User: A tyrosine is the only aromatic residue at this site on the Lon proteolytic domain-containing protein from Oscillibacter sp. KLE 1728. What surrounds it, and how does this nanobody fit?

Target: MSLDEPAADLAAVIALASSYLDRPVPADLVAIGEVGLTGELRSVSQLGQRVSEVRRLGFTQCLIPSRRTGELAAPAGLRLIPVRNIGEAIRAALRPSE

Starting nanobody: QVQLVESGGGLVQAGGSLRLSCTASGRTSSILAMAWFRQAPGKEREFLATVIWRSGGTYYMDSVKGRFTISRDKGKNTVYLQMDSLKPEDTAVYYCTAVVRGSRYTVYWGQGTQVTVSS

This is the structural model for those sequences.
């Protein structure tokens, strides 16, 4: 599975934010999403297949764009975290544990 | 594995404009995003803007939105920062960065270019 497609956009922005904030991204978290021309988050093709691969690889949290993706069923053992925008994604990915 | 070279810095009067360039070389096919940061004397490093390499999508911090424009030319492996309506408080070293995909995401940094805005 390659993340050098549109689906890797959100993860790349989170990596920049992690470097800036000096806060590591949780090891069990993956972000999937396309960033559009004006900075908006977009869903990506084959989201169900990508989410299934995320779980197979052993991750337990997955950020996904919230635009009409509610019909996607989460695989057992994987928490899907819908986010509306880049700011929300950064806060969710880099939030200190409780 | 990726080298970044900034250019275009210099001295400019307040209200003026300046365009920074940053050219990536090396293993550039794995670049996912490029971004600009700056660090003013005595202050912490500040993220300014990023561009998604594949699509050209952009994201800006509020401090520069409307005054700075990030863009890229994939054919030249170059990211630009067009800075308009410059103020003395924009004086800083400006750094180019690139996010590169490998076994993990790695952020590479250029050496920086000085921008000085005089009143």
């Amino acid at each position: 599975m390659s993340l050098d497609e549109p689906a890797a956009d959100l993860a790349a922005v989170i990596a920049l934010a992690s470097s800036y904030l000096d806060r590591p991204v949780p090891a069990d978290l993956v972000a999937i999403g396309e960033v559009g021309l004006t900075g908006e988050l977009r869903s990506v093709s084959q989201l169900g297949q990508r989410v299934s691969e995320v779980r197979r690889l052993g991750f337990t949290q997955c950020l996904i764009p919230s635009r009409r993706t509610g019909e996607l069923a989460a695989p057992a053992g994987l928490r899907l975290i819908p986010v509306r925008n880049i700011g929300e994604a950064i806060r969710a990915a880099l939030r200190p544990s409780e | 594995q990726v080298q970044l070279v900034e250019s275009g810095g210099g001295l400019v009067q307040a209200g003026g404009s300046l365009r920074l360039s940053c050219t990536a070389s090396g293993r550039t096919s794995s670049i996912l995003a490029m971004a600009w940061f700056r660090q003013a004397p005595g202050k912490e490093r500040e993220f300014l803007a990023t561009v998604i390499w594949r699509s050209g999508g952009t994201y800006y911090m509020d401090s520069v939105k409307g005054r700075f424009t990030i863009s890229r030319d994939k054919g030249k492996n170059t990211v630009y920062l067009q800075m308009d309506s410059l103020k003395p408080e924009d004086t800083a070293v400006y750094y180019c960065t690139a996010v590169v995909r490998g076994s993990r995401y790695t952020v590479y940094w250029g050496q920086g270019t000085q921008v000085t805005v005089s009143s």

Advisor: Target Y20 shares a helical stretch with D9, A12, V13 and L16, near strand residues E34 and V35. The starting nanobody, our incumbent, has no reliable pose. All structures and binding effects here are model predictions, and experiments might show otherwise. Numbering runs sequentially along each chain, not by an antibody scheme.

User: Are V99I and R101Q, in CDR3, likely to strengthen binding?

Advisor: No, they probably weaken it. They enlarge a branched side chain and remove a positive charge, but no dependable pose shows which matters.

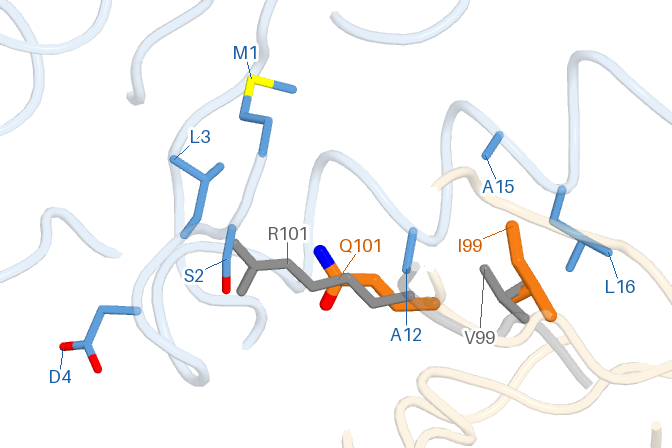
V99I and R101Q, with old side chains gray, new ones orange, and target residues including D4, A12 and L16 blue. The close-ups each come from a single predicted structure, whose polar contacts are dashed; the discussion ignores those that don't recur across predictions.

User: Does the CDR2 mutant S55P retain less affinity than the incumbent?

Advisor: Yes, it is predicted to retain less. Proline removes a hydroxyl and restricts the backbone, which may not suit this loop, though the pose remains uncertain.

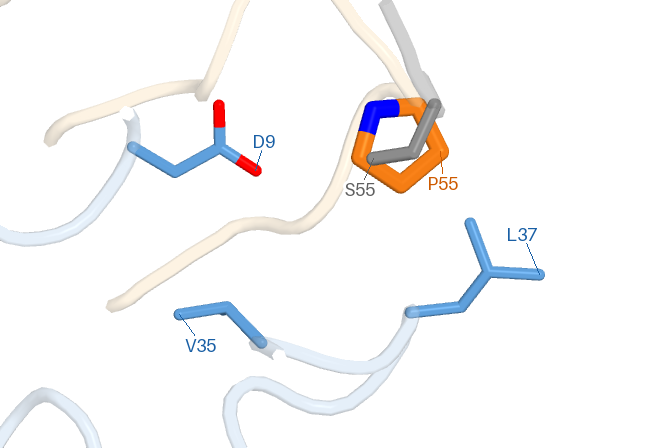
S55P with target D9, V35 and L37.

User: What's the binding outcome of G57Q, also in CDR2?

Advisor: A predicted reduction, again without a settled pose. Glycine allows backbone shapes that glutamine may struggle to adopt.

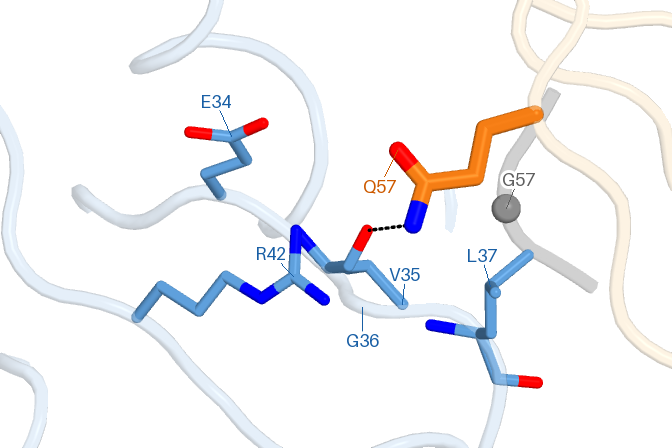
G57Q with target E34, V35 and L37.

User: How would you describe the impact of L32F in CDR1 with Y105D in CDR3?

Advisor: Negative, most likely. One loop gains an aromatic ring while the other trades one for a negative charge. There are no trustworthy contacts to explain the result.

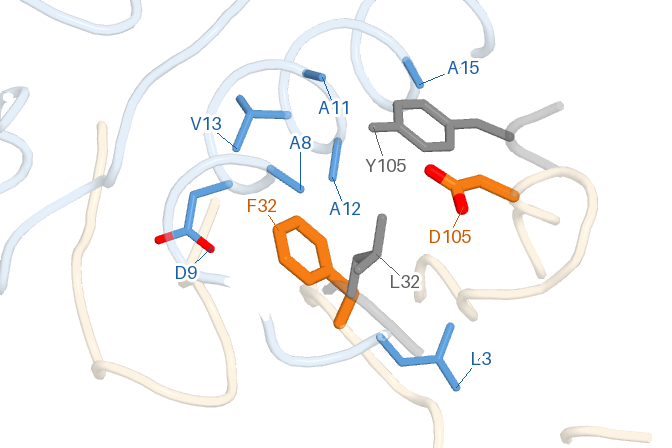
L32F and Y105D with target D9, A11, A12 and A15.

User: Are V99L and V107F likely to strengthen binding?

Advisor: No, they probably weaken it. Both CDR3 side chains grow and stay hydrophobic, yet the binder's placement remains unresolved. Extra bulk here seems to be no remedy.

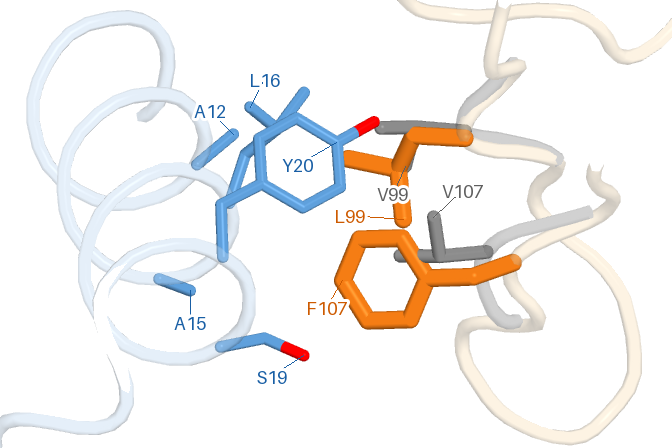
V99L and V107F with target A12, L16 and Y20, the old binder overlaid on the new pose.

User: Does the CDR2 mutant I52K retain less affinity than the incumbent?

Advisor: Yes, its predicted affinity is lower. Lysine's charge is costly to bury, a possible reason that the uncertain pose cannot confirm.

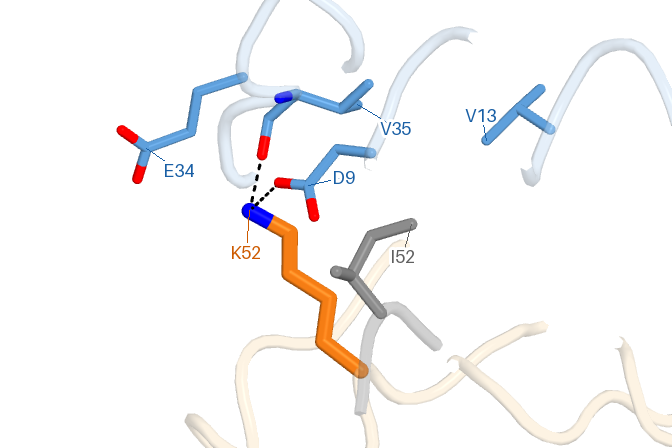
I52K with target D9, V13, E34 and V35.

User: What's the binding outcome of G57R?

Advisor: A computed reduction. A long, positive side chain brings no clear pose, and losing glycine's flexibility may again matter.

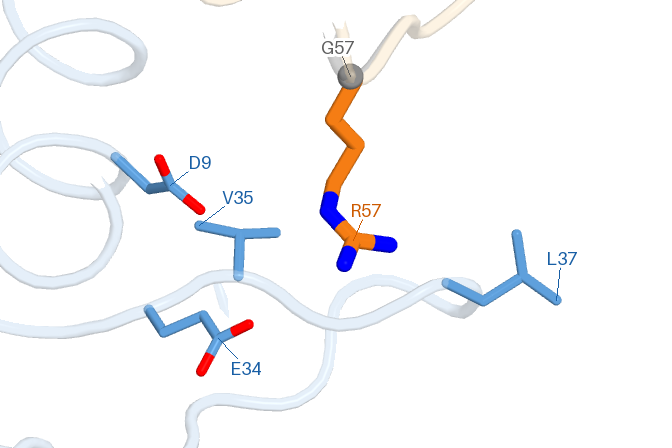
G57R with target D9, E34 and L37, the old binder overlaid on the new pose.

User: How would you describe the impact of G57I?

Advisor: Negative, most likely, with the pose still unsettled. Polar, charged and hydrophobic replacements all fare worse, which suggests that the loop prefers glycine's small size or freedom.

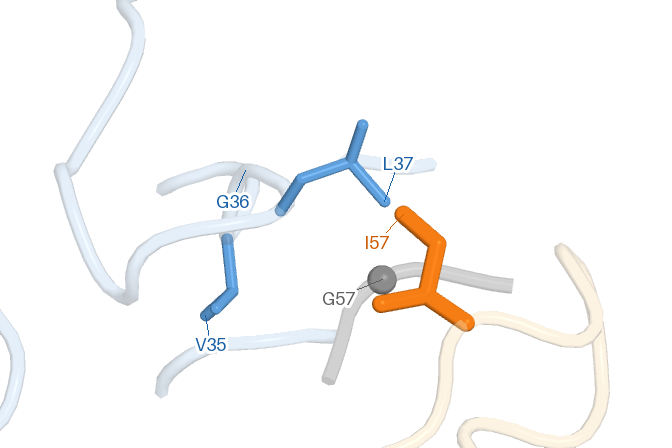
G57I with target V35, G36 and L37.

User: Are R54M in CDR2 and R101M in CDR3 likely to strengthen binding?

Advisor: No, they probably weaken it. Two positive charges give way to flexible nonpolar chains, with no reliable contacts to interpret. The starting design remains the incumbent.

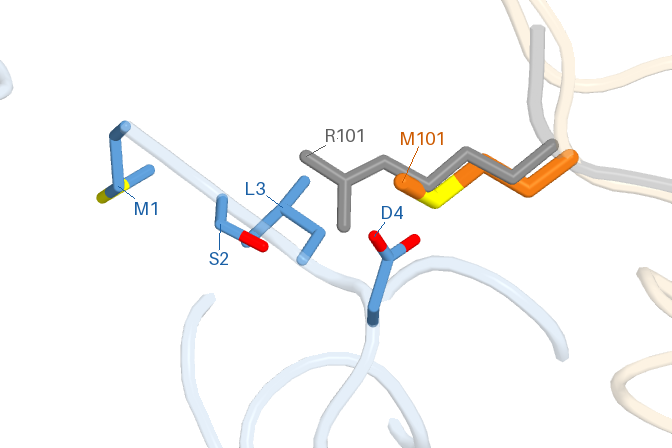
R101M with target M1, S2, L3 and D4.

User: Does the CDR2 mutant Y59L retain less affinity than the incumbent?

Advisor: No, it is predicted to hold more, and it becomes the incumbent. A credible pose appears, with binder L59 nestled against target V13, V35, G39 and I86. Leucine plausibly fits this nonpolar patch better than the larger tyrosine with its polar hydroxyl.

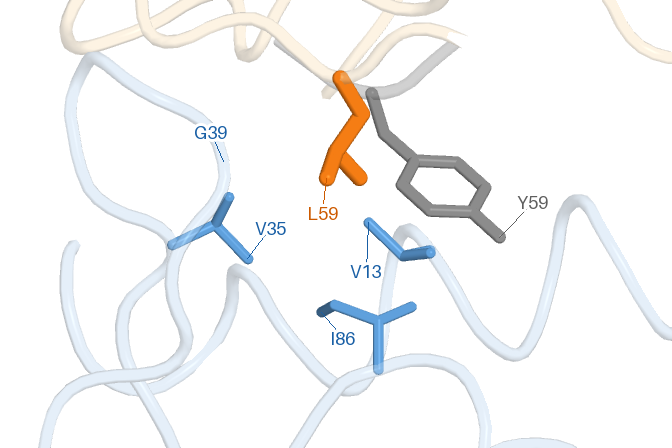
Y59L with target V13, V35, G39 and I86.

User: What's the binding outcome of L59R with V107P? Binder L59 occupies that patch, and V107 rests against target L16 and S19.

Advisor: A predicted reduction, and the pose becomes unreliable again. Arginine may put charge into a hydrophobic spot, and proline may distort CDR3. Either could be responsible.

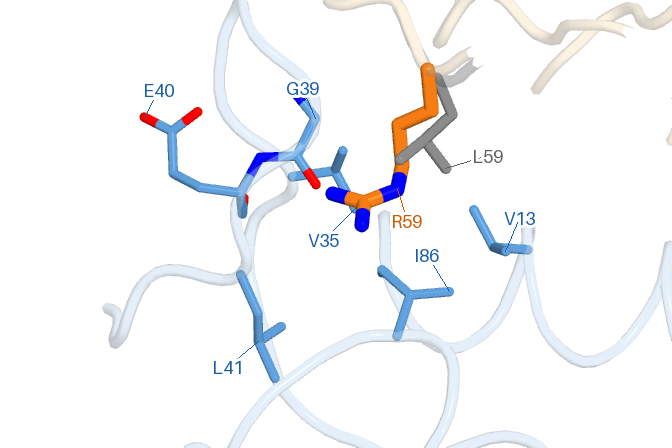
L59R with target V13, V35 and I86, the mutant overlaid on the earlier pose.

User: Binder R54 lies against target P6 and forms a salt bridge with target D9. How would you describe the impact of R54S?

Advisor: Negative, most likely. Serine only grazes target D9, and a backbone hydrogen bond between binder T58 and target L37 disappears. Arginine's reach and charge appear to help seat CDR2 in this design.

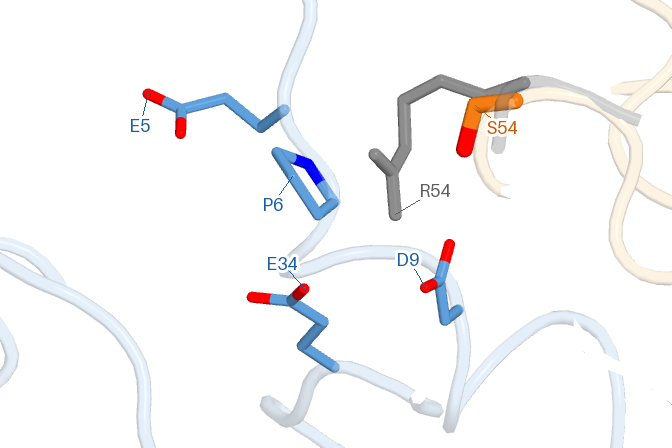
R54S with target E5, P6, D9 and E34.

User: Binder S55 just brushes target V35 and L37. Is S55R likely to strengthen binding?

Advisor: No, it probably weakens it. The new arginine meets target P6 and E34 and forms salt bridges with D9 and E34. However, binder R54 gives up target P6 and D9 and pairs with E5 instead. The neighboring arginines may be competing for partners. The incumbent still carries only Y59L.

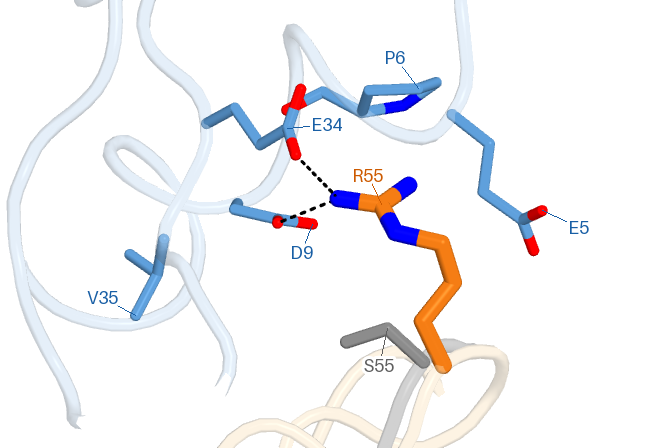
S55R with target E5, P6, D9 and E34.

User: Binder A33, in CDR1, has no lasting target contact, and S55 has only those light ones. Does a mutant combining A33L and S55R retain less affinity than the incumbent?

Advisor: No, it is expected to hold more, and both edits carry forward. Binder L33 presses against target A12 and V13. Binder R55 again meets target P6 and bridges to D9 and E34, while binder R54 leaves target P6 and D9 for D4. Since S55R alone fares worse, A33L makes the difference here, probably by covering nonpolar helix surface that alanine cannot reach. Its effect without S55R is untested.

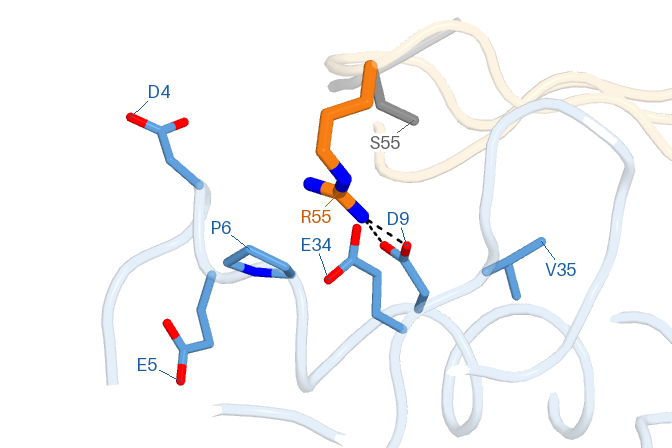
S55R with target D4, P6, D9 and E34.

User: What's the binding outcome of S29F with R54S? Binder S29, in CDR1, has no consistent contact, and R54 now pairs with target D4.

Advisor: No meaningful shift is predicted, so the incumbent stays. Binder F29 finds no steady partner, and S54 skims target E5 and D9. Binder R55 loses its salt bridge to target D9, but binder L33, R55 and V107 gain contact with target L16, E34 and A15, respectively. Added packing may offset the lost charge pairs.

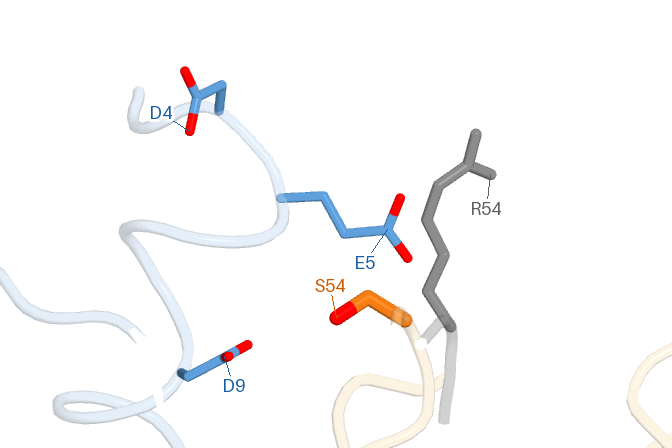
R54S with target D4, E5 and D9.

User: Binder L32 sits against target A12, and binder I52 against target V35. How would you describe the impact of L32S with I52F?

Advisor: Positive, most likely, and both edits join the incumbent. Binder F52 spans target D9, V13 and V35, while S32 hardly reaches target A12. Binder R55 gains a hydrogen bond to the backbone of target V35, and binder L59 and V107 pick up target T38 and A15, respectively. Binder R54 lets go of target D4, and binder T58 loses its backbone bond to target L37.

The broad ring may fill the space between helix and strand, with the smaller serine perhaps making room, but neither edit is tested alone.

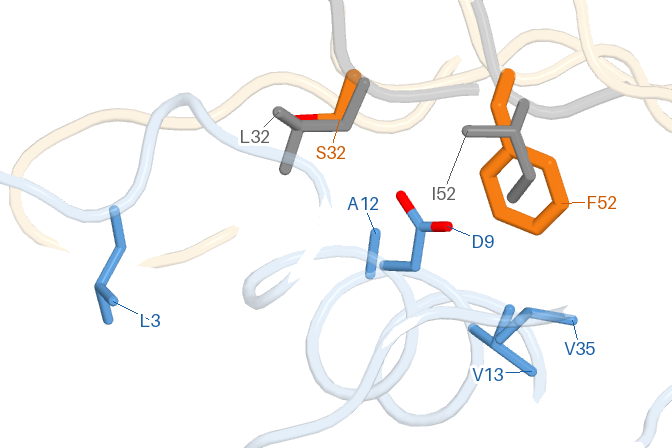
L32S and I52F with target D9, A12, V13 and V35.

User: Neither binder R54 nor T106, in CDR3, now has a steady target contact. Are R54S and T106V likely to strengthen binding?

Advisor: No, they are probably neutral, and neither is kept. Binder S54 only brushes target E5, and V106 remains without a stable partner. Arginine 54 seems dispensable here, unlike in the design where it pairs with target D9.

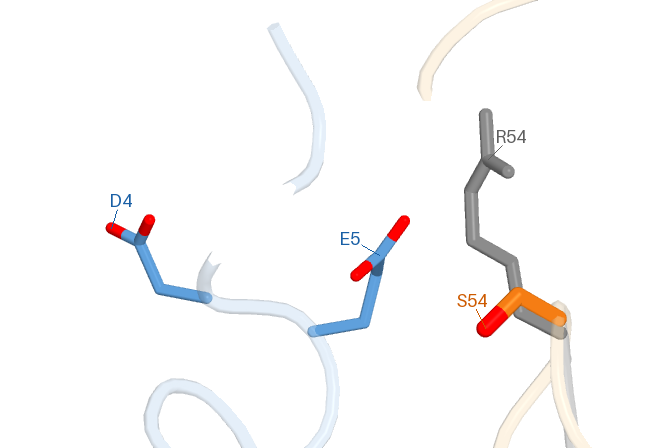
R54S with target D4 and E5.

User: Which design comes out best overall?

Advisor: The one carrying L32S, A33L, I52F, S55R and Y59L. It is predicted to bind far better than the start, with moderate confidence in its interface.

Final nanobody: QVQLVESGGGLVQAGGSLRLSCTASGRTSSISLMAWFRQAPGKEREFLATVFWRRGGTLYMDSVKGRFTISRDKGKNTVYLQMDSLKPEDTAVYYCTAVVRGSRYTVYWGQGTQVTVSS

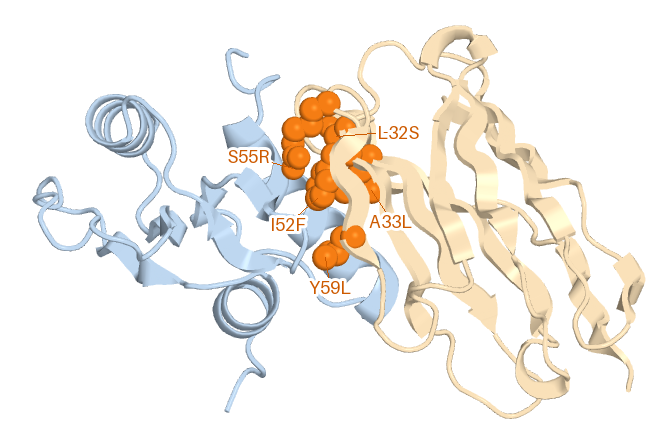
The final complex, with the target pale blue, the binder pale orange and side chains that differ from the start as orange spheres.

User: What does this target want from a binder?

Advisor: The predictions favor hydrophobic coverage of the helix and adjoining strand. That means leucine at binder position 33 against target A12 and V13, and phenylalanine at 52, introduced with serine at 32, across target D9, V13 and V35. They also favor leucine over tyrosine at binder position 59, although its clear partner in the final model is target T38 rather than its earlier patch.

Unchanged residues carry much of the remaining interface. Binder T97, V99, Y105 and V107 together cover target A11, A12, A15, L16 and S19. The binder's framework residues F37, R45 and W109 surround target Y20, with hydrogen bonds from the R45 backbone to that tyrosine and from W109 to target S19.

Charge depends more on context. Binder R55 pairs with target D9 and bonds to the backbone of target V35, but it appears in improved designs only alongside L33, so extra salt bridges alone do not promise a gain.

The predictions argue against removing binder R54 while it pairs with target D9, and against combining L59R with V107P. In the starting design, where the structural reasons are uncertain, they also disfavor lysine at 52, proline at 55 and every tested replacement for G57.